# Reading a Nanobody Interface on an Isochorismatase-like Protein, Swap by Swap

The surface covered here is a mostly greasy patch on a bacterial isochorismatase-like domain-containing protein. One helix supplies much of it, and neighbouring strands and loops add nonpolar side chains, exposed backbone and a few charges. The binder is a nanobody, which reaches the patch through its three variable loops (CDR1 to CDR3) and part of its framework.

Every structure and every binding outcome below was computed; nothing was measured in a laboratory.

Target sequence: MNTPDYIYKILISPEETTLVIVDHQLAFTSCFERKDIERAQDAVVSLAKAAKSLNIPTIISMVETNVIKGDISLKLQKANGACRMLPRSGFNPWDDRAFVEAVQQANRPRLLIAGLSAETSVSLTALCALEEGLDTYVVKDVSLGQSPESYDMTFDRLTQAGAVPVSWRQILIEWRQGPVEGSLLRRFSRSRKAGNKTLARG

Starting nanobody sequence: QVQLQESGGGLVQAGGSLRLSCAASGNIDSNYVAGWYRQAPGKEREFVAGIGRNWEIYADSVKGRFTISRDNAKNTVYLQMNSLKPEDTAVYYCAAADPMTLQEYWGQGTQVTVSS

Co-folded model of the target and the binder:
Amino acid sequence: MNTPDYIYKILISPEETTLVIVDHQLAFTSCFERKDIERAQDAVVSLAKAAKSLNIPTIISMVETNVIKGDISLKLQKANGACRMLPRSGFNPWDDRAFVEAVQQANRPRLLIAGLSAETSVSLTALCALEEGLDTYVVKDVSLGQSPESYDMTFDRLTQAGAVPVSWRQILIEWRQGPVEGSLLRRFSRSRKAGNKTLARG
Amino acid sequence: QVQLQESGGGLVQAGGSLRLSCAASGNIDSNYVAGWYRQAPGKEREFVAGIGRNWEIYADSVKGRFTISRDNAKNTVYLQMNSLKPEDTAVYYCAAADPMTLQEYWGQGTQVTVSS
Repeated sequence: MNTPDYIYKILISPEETTLVIVDHQLAFTSCFERKDIERAQDAVVSLAKAAKSLNIPTIISMVETNVIKGDISLKLQKANGACRMLPRSGFNPWDDRAFVEAVQQANRPRLLIAGLSAETSVSLTALCALEEGLDTYVVKDVSLGQSPESYDMTFDRLTQAGAVPVSWRQILIEWRQGPVEGSLLRRFSRSRKAGNKTLARG
Repeated sequence: QVQLQESGGGLVQAGGSLRLSCAASGNIDSNYVAGWYRQAPGKEREFVAGIGRNWEIYADSVKGRFTISRDNAKNTVYLQMNSLKPEDTAVYYCAAADPMTLQEYWGQGTQVTVSS
């Protein structure tokens, strides 16, 4: 009897995920130390490259107003040429029709968010994604904040609302976990969660 | 509460130079985005140059001829315009934006006229 392969649901799989990158543009780099912005940009580029290779739908959202240019770095553009690049005029991408339509077209249950700044566009994208019914993850170590206090308060609120902070290296590791042969798996039905199923053998 | 005041416009012969100044009543420090825009008669306003903490960008039509700069001690943004052409004739506007709030500020404009 064939036991089908499967992926542990607790892991963030490429097939269930849309990657959203917000506001990695010149206008918002002035608020951060150069080393911090360079490190965050390199990590975001790594995520975008992995997303491309794994066919993960990727949306790059940016602010474009009369004064603020909607340009993003060439490194990011080259990292994933298949991404959707969507300008908007305010901080909240959910106010932009093209953004909403891109998320709908991706049709994935999980949204992974990274960008600038934690307190503004990242927070708005994540909180509103939760209200839209998406399983929402925020790449904390590439989402820069304006001060240590406001950064911590932002992630406390995001966590209490149900968003899950993750690291970009953790995401790359989880994305590379393939299906496991079902015959190798065992289901453990007992534990600290108070009992339940008998230990199963596959 | 930033107010912008342009100066330095005027009449100049083709090939000449002109420097525009944009003085701010409030602090437009290195965190603000600042820039210059221009509008020729019968045309839409177009981007000329922009400046931030660690970057400057230019419209293709002015690269190599115009230079944007900032003097934080004077709360002033400059546009140095060299090798001026008749097609540079326009009203030039200074603008600034606070990246933390997206609040934008505009000057009144200053006329630049480049004669043949």

Both chains are numbered sequentially, not by an antibody scheme. In the starting model, the nanobody's CDR2 lay over the target's helix near Leu26 and Ser30. Its CDR3 reached Phe28, Val63 and Phe91, and its framework Tyr37 and Trp106 met the loop at Asn66 and Val67. This design was the first reference. A variant replaced the reference only if it was predicted to bind better.

## Trial 1: L102V

Leu102, in CDR3, packed against the target's Phe28, Val63, Gly90 and Phe91. The swap kept a nonpolar side chain but shortened it.

In terms of predicted binding, L102V was a large step backward from the reference, which stayed unchanged. Val102 kept Phe91 and met Ile68, but lost Phe28, Val63 and Gly90. The likely reason is size: valine is too small to fill the space leucine had occupied.

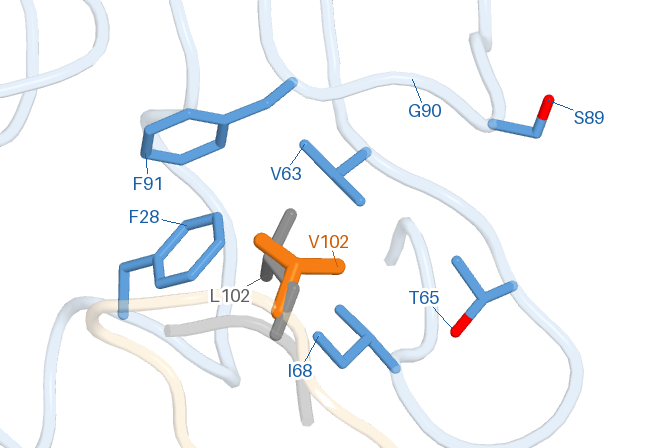
L102V beside target residues Phe28, Val63, Gly90 and Phe91, with the old side chain in gray, the new one in orange and the target in blue. Only one of the repeated predictions is pictured each time, with dashes for its possible hydrogen bonds; the discussion ignores those that don't recur across predictions.

## Trial 2: W55M

Trp55, in CDR2, packed on the target's Leu26, and its side chain hydrogen-bonded to that residue's backbone.

Flag on W55M: a large affinity loss was predicted, so the reference stood. Met55 packed on the target's Arg34 instead, and hydrogen bonds made by the binder's Tyr37 and Arg53 disappeared too. Methionine is nonpolar but has no aromatic ring, which probably left it a poor stand-in here.

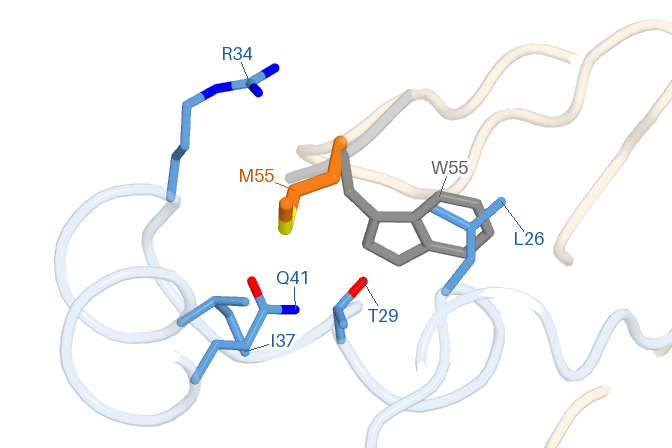
W55M near target residues Leu26 and Arg34, with the old binder laid onto the new pose.

## Trial 3: V33E/N54D/T101I/E104L

Val33 packed on the target's Ala27, while Asn54 and Thr101 made only marginal contact with Arg34 and Phe91. Glu104 did more: its side chain hydrogen-bonded to Thr65 and to the backbone of Val67.

With these four swaps, the target interaction was predicted to be strongly disfavoured, and none was kept. The model could not place the variant reliably, so there are no new contacts to interpret. Leucine cannot form glutamate's side-chain hydrogen bonds, which may have contributed, but the swaps cannot be separated.

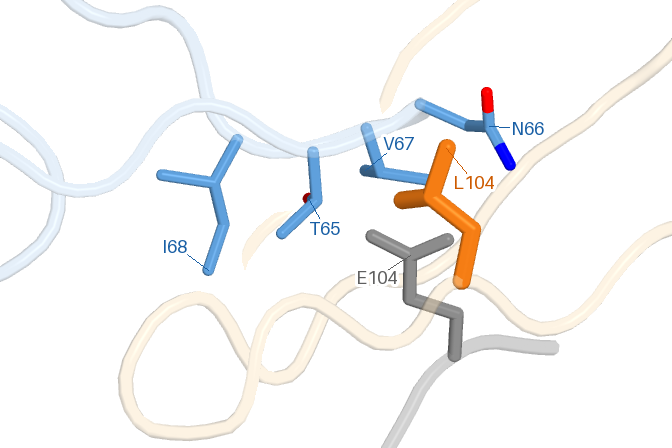
E104L near target residues Thr65, Asn66 and Val67, with the variant laid onto the earlier design's pose.

## Trial 4: W55Y/I57K/E104D

Trp55 and Ile57 both packed on the target's Leu26, and Glu104 held Thr65 and the backbone of Val67.

Against the reference, the set W55Y/I57K/E104D was predicted to outperform it, and all three swaps were carried forward. Tyr55 packed on Leu26, Ala27 and Ser30. Lys57 formed a salt bridge with the target's Asp71, and Asp104 kept its hydrogen bonds while adding one to the backbone of Asn66. The new pairing of opposite charges is a plausible source of the gain, though the trial does not isolate it.

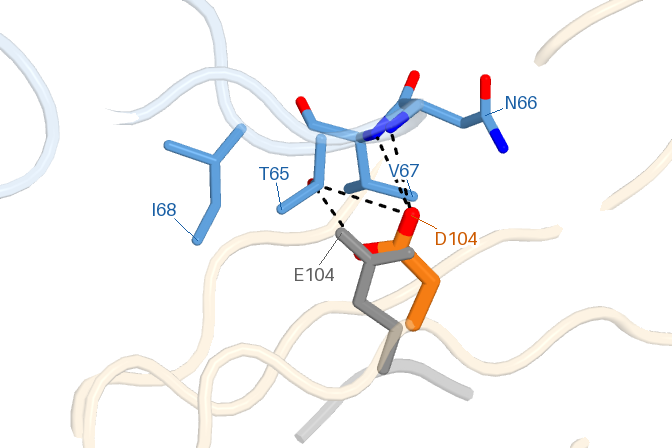
E104D near target residues Thr65, Asn66 and Val67.

## Trial 5: R53I

Arg53, in CDR2, packed on the target's Ser30 and Cys31.

R53I appeared to impair predicted binding severely, and the reference was retained. Ile53 still touched Ser30 but not Cys31, and Lys57 no longer packed on Asp71. Isoleucine has neither the charge nor the reach of arginine, a likely handicap beside polar Ser30.

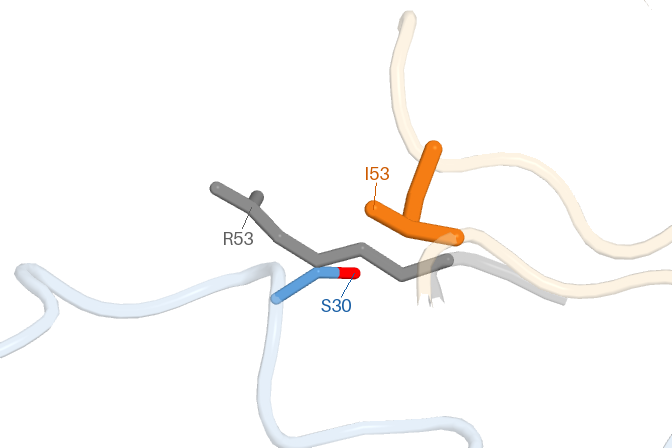
R53I near target residue Ser30, with the old binder laid onto the new pose.

## Trial 6: L102V

This swap was tried again, now on the updated reference, where Leu102 packed on the target's Val63, Gly90 and Phe91.

In terms of predicted binding, L102V was again a step backward, and Leu102 stayed. Val102 kept Val63 and Phe91 but lost Gly90, and contacts made by Arg53, Lys57 and Met100 weakened. Valine's smaller size again offers the simplest explanation.

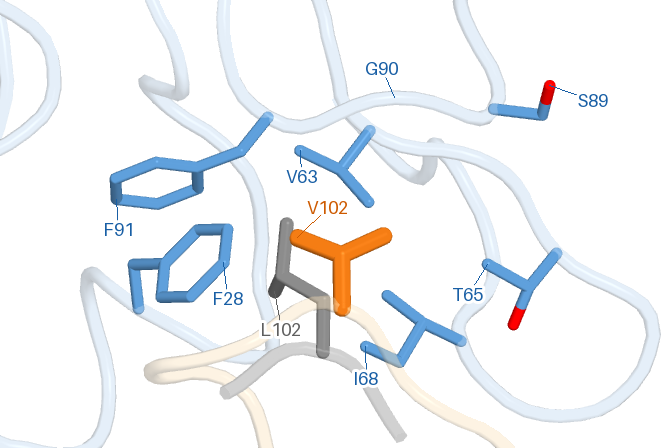
L102V, in the updated reference, near target residues Val63, Gly90 and Phe91.

## Trial 7: N31S/K57T/L102H

Asn31 packed on the target's Cys31, Lys57 held its salt bridge with Asp71, and Leu102 packed on Val63, Gly90 and Phe91.

Flag on N31S/K57T/L102H: a large affinity loss was predicted, and the reference did not change. Ser31 had little contact left and Thr57 had no steady one, while His102 packed on Val63, Ile68 and Phe91. Uncharged threonine cannot replace lysine's salt bridge, a probable part of the loss.

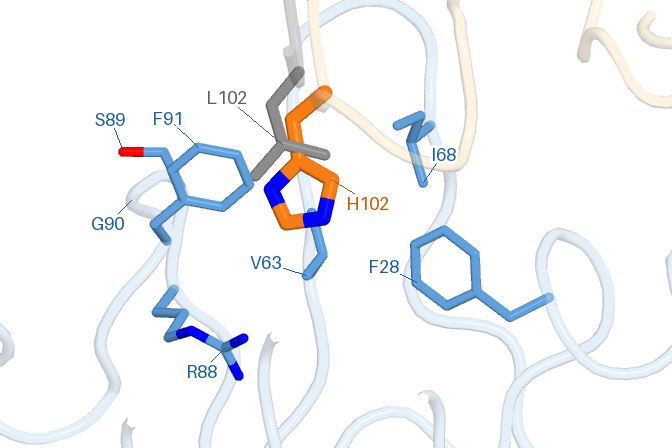
L102H near target residues Val63, Ile68, Gly90 and Phe91.

## Trial 8: N54Y

Asn54, in CDR2, used its side chain to hydrogen-bond to the backbone of the target's Ser30.

With N54Y, the target interaction was predicted to be favoured, and Tyr54 joined the reference. It packed on Thr29, Phe32, Glu33 and Arg34, and hydrogen-bonded to the backbone of Phe32 and Arg34. Tyrosine offers a broad aromatic ring as well as a polar hydroxyl, which probably suited this mixed surface. As a lone swap, it can be credited with the predicted gain.

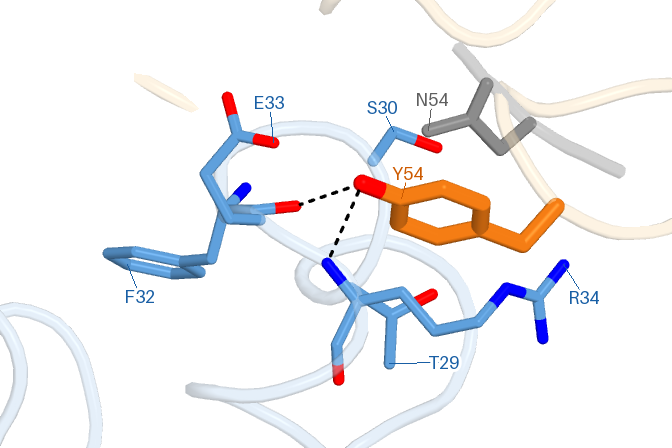
N54Y near target residues Thr29, Ser30, Phe32, Glu33 and Arg34.

## Trial 9: S30T/A97S/L102H

The binder's Ser30 made only slight contact with the target's Ser30. Ala97 packed on Val67 and Ile68, and Leu102 on Val63, Gly90 and Phe91.

Against the reference, the set S30T/A97S/L102H was predicted to underperform it by a wide margin, so it was dropped. No reliable placement emerged. Two of the swaps put polar groups where nonpolar ones had met a greasy surface, a possible cause.

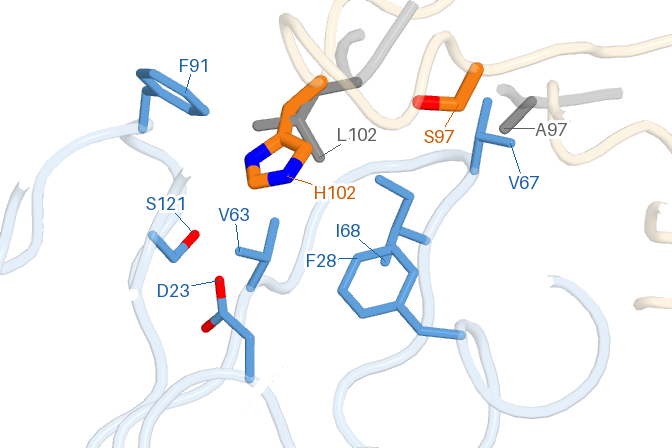
L102H and A97S near target residues Phe28, Val63, Val67, Ile68 and Phe91.

## Trial 10: N31I/R53V/Y54W/A95M

Asn31 packed on the target's Cys31 and Ala95 on Val67. Arg53 now held Ser30, the backbone of Phe32 and, through a salt bridge, Glu33. Tyr54 had the contacts described in trial 8.

N31I/R53V/Y54W/A95M appeared to impair predicted binding severely, and the reference stayed put. The whole pose shifted: Val53 kept only Ser30, Trp54 made marginal contacts, and Lys57 lost its salt bridge. Valine cannot carry arginine's charge interaction, a likely contributor among four inseparable swaps.

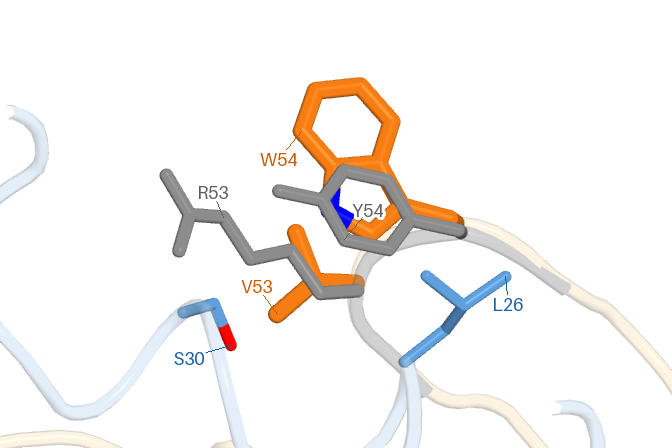
Y54W and R53V near target residues Leu26 and Ser30, with the old binder laid onto the new pose.

## Trial 11: L102S

Leu102 still packed on the target's Val63, Gly90 and Phe91.

In terms of predicted binding, L102S was a large step backward, and Leu102 was kept. Ser102 hydrogen-bonded to the backbone of Ser89 but lost all the former packing. Arg53 and Tyr54 gained some hydrogen bonds elsewhere, evidently without compensating. A small polar side chain is probably a poor match for a nonpolar pocket.

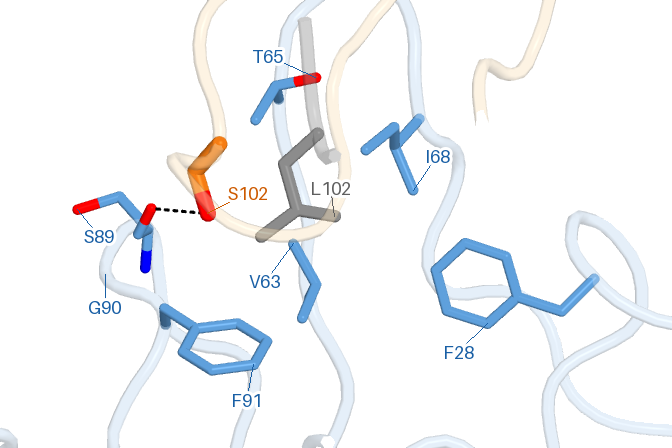
L102S near target residues Val63, Ser89, Gly90 and Phe91.

## Trial 12: I28L/S30N/P99L/D104E

Ile28 had no steady contact, and the binder's Ser30 only a slight one. Pro99 packed on the target's Phe28 and Cys31, while Asp104 held Thr65 and the backbone of Asn66 and Val67.

Flag on I28L/S30N/P99L/D104E: an affinity gain was predicted, and all four swaps entered the reference. Leu99 reached Ala27 and Ile68 as well as Phe28 and Cys31, and Glu104 kept the hydrogen bonds. Leucine's added nonpolar contact is a reasonable explanation, but not an isolated one.

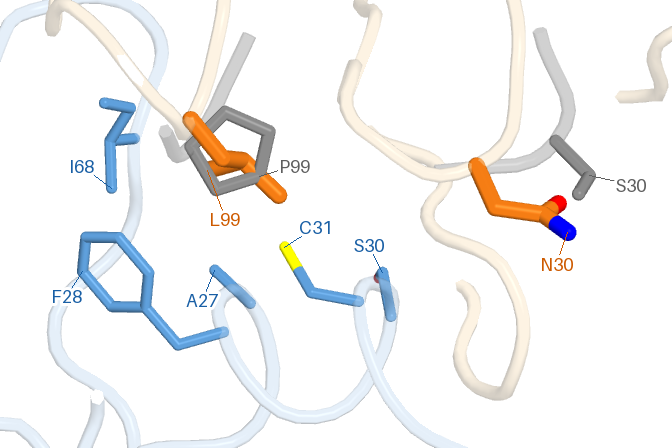
P99L and S30N near target residues Ala27, Phe28, Ser30, Cys31 and Ile68.

## Trial 13: G52S/R53D/Y55K

Gly52 sat lightly against the target's Ser30. Arg53 held Ser30, Phe32 and Glu33, and Tyr55 packed on Leu26 and Ala27.

With G52S/R53D/Y55K, the target interaction was predicted to be strongly disfavoured, and the reference held. Asp53 kept only Ser30, and Lys55 hovered near Asp71. Replacing Arg53 with an acid put like charge near Glu33, a likely penalty.

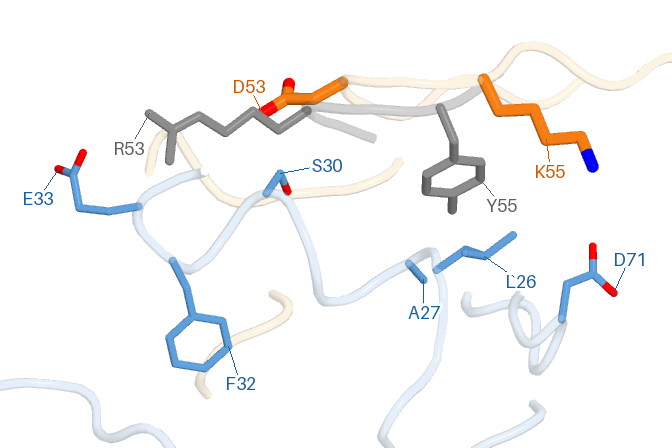
R53D and Y55K near target residues Leu26, Ala27, Ser30, Glu33 and Asp71.

## Trial 14: Y54E/Y55G/L99Y

Tyr54 packed on the target's Thr29, Ser30 and Arg34, Tyr55 on Leu26 and Ala27, and Leu99 on Ala27, Phe28, Cys31 and Ile68.

Against the reference, the set Y54E/Y55G/L99Y was predicted to underperform it badly, so nothing was kept. The model gave no trustworthy placement. Losing two aromatic rings from CDR2 may explain much of this.

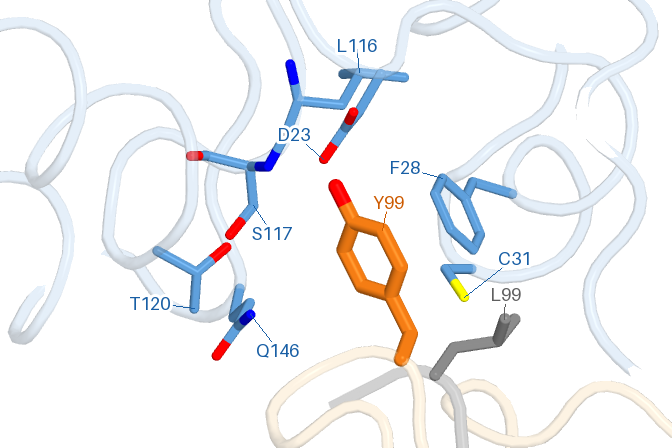
L99Y near target residues Phe28, Cys31, Ser117 and Gln146.

## Trial 15: Y54T/L99Y/L102R

Tyr54 and Leu99 had the contacts given in trial 14, and Leu102 packed on the target's Phe28, Val63, Gly90 and Phe91.

Y54T/L99Y/L102R appeared to impair predicted binding severely, and the reference remained. Tyr99 found new partners, including Ser117 and Gln146, and Arg102 formed a salt bridge with Asp23. Yet Thr54 barely made contact, and Arg102 also sat near the like-charged Arg88, a plausible cost.

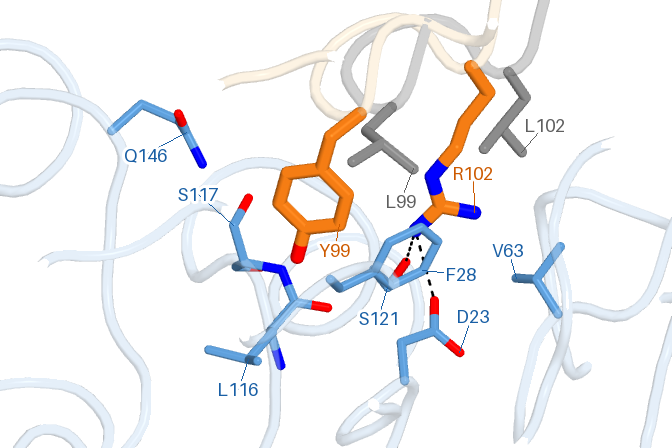
L102R and L99Y near target residues Asp23, Phe28, Val63, Ser117 and Gln146.

## Trial 16: G52E/T101I/L102V

Gly52 and Thr101 lay lightly against the target's Ser30 and Phe91, while Leu102 filled its usual pocket.

In terms of predicted binding, G52E/T101I/L102V was a large step backward, and the reference was unchanged. Glu52 gained a hydrogen bond to Ser30, but Val102 kept only Phe91. Valine's smaller size probably contributed; the contacts do not settle what the other swaps did.

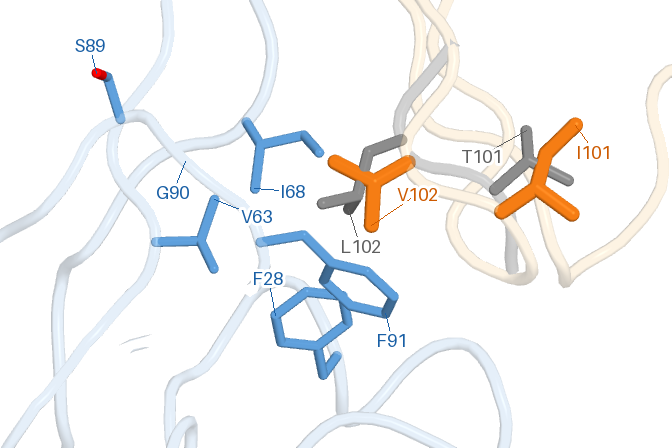
L102V and T101I near target residues Phe28, Val63, Gly90 and Phe91.

## The final design

The reference set in trial 12 was the overall best, predicted to bind far better than the starting design.

Final nanobody sequence: QVQLQESGGGLVQAGGSLRLSCAASGNLDNNYVAGWYRQAPGKEREFVAGIGRYYEKYADSVKGRFTISRDNAKNTVYLQMNSLKPEDTAVYYCAAADLMTLQEYWGQGTQVTVSS

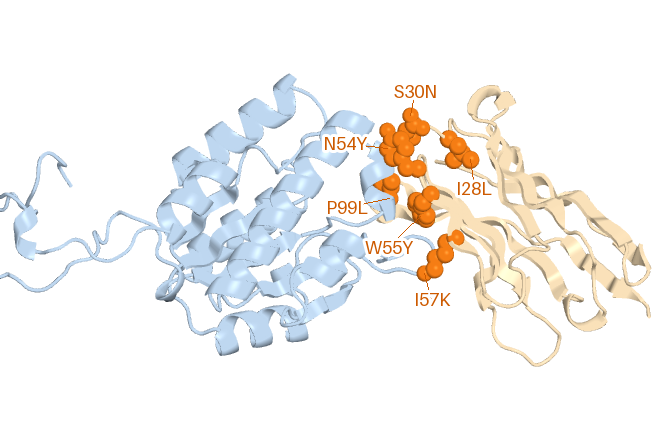
The whole final complex, with the target in pale blue, the binder in pale orange and the side chains that differ from the start as orange spheres.

## What this target wants from a binder

The predictions favor leucine at position 102, against the target's Phe28, Val63, Gly90 and Phe91. Valine and serine each lost ground there as lone swaps, and histidine and arginine appeared only in losing sets. Position 99 seems to favor a compact nonpolar residue; leucine arrived in a winning set, and tyrosine featured only in losing ones.

In CDR2, Arg53 suits the target's Ser30, Phe32 backbone and Glu33, and isoleucine alone was costly. Tyr54 is the best-supported gain. Position 55 favors an aromatic residue over Leu26 and Ala27: methionine alone failed, while tyrosine came in with a winning set. Lysine at 57 pairs well with Asp71, though its share of the credit is unproven.

Position 104 favors an acid facing Thr65 and the backbone of Asn66 and Val67. Both aspartate and glutamate appeared in winning sets, so length seems less important than the acidic group.

The predictions advise against shrinking or adding polarity at 102, removing the positive charge at 53, or giving up the aromatic rings at 54 and 55. Evidence on positions 31, 33, 52, 95, 97 and 101 comes only from losing combinations, so caution there is sensible but no single swap is proven harmful.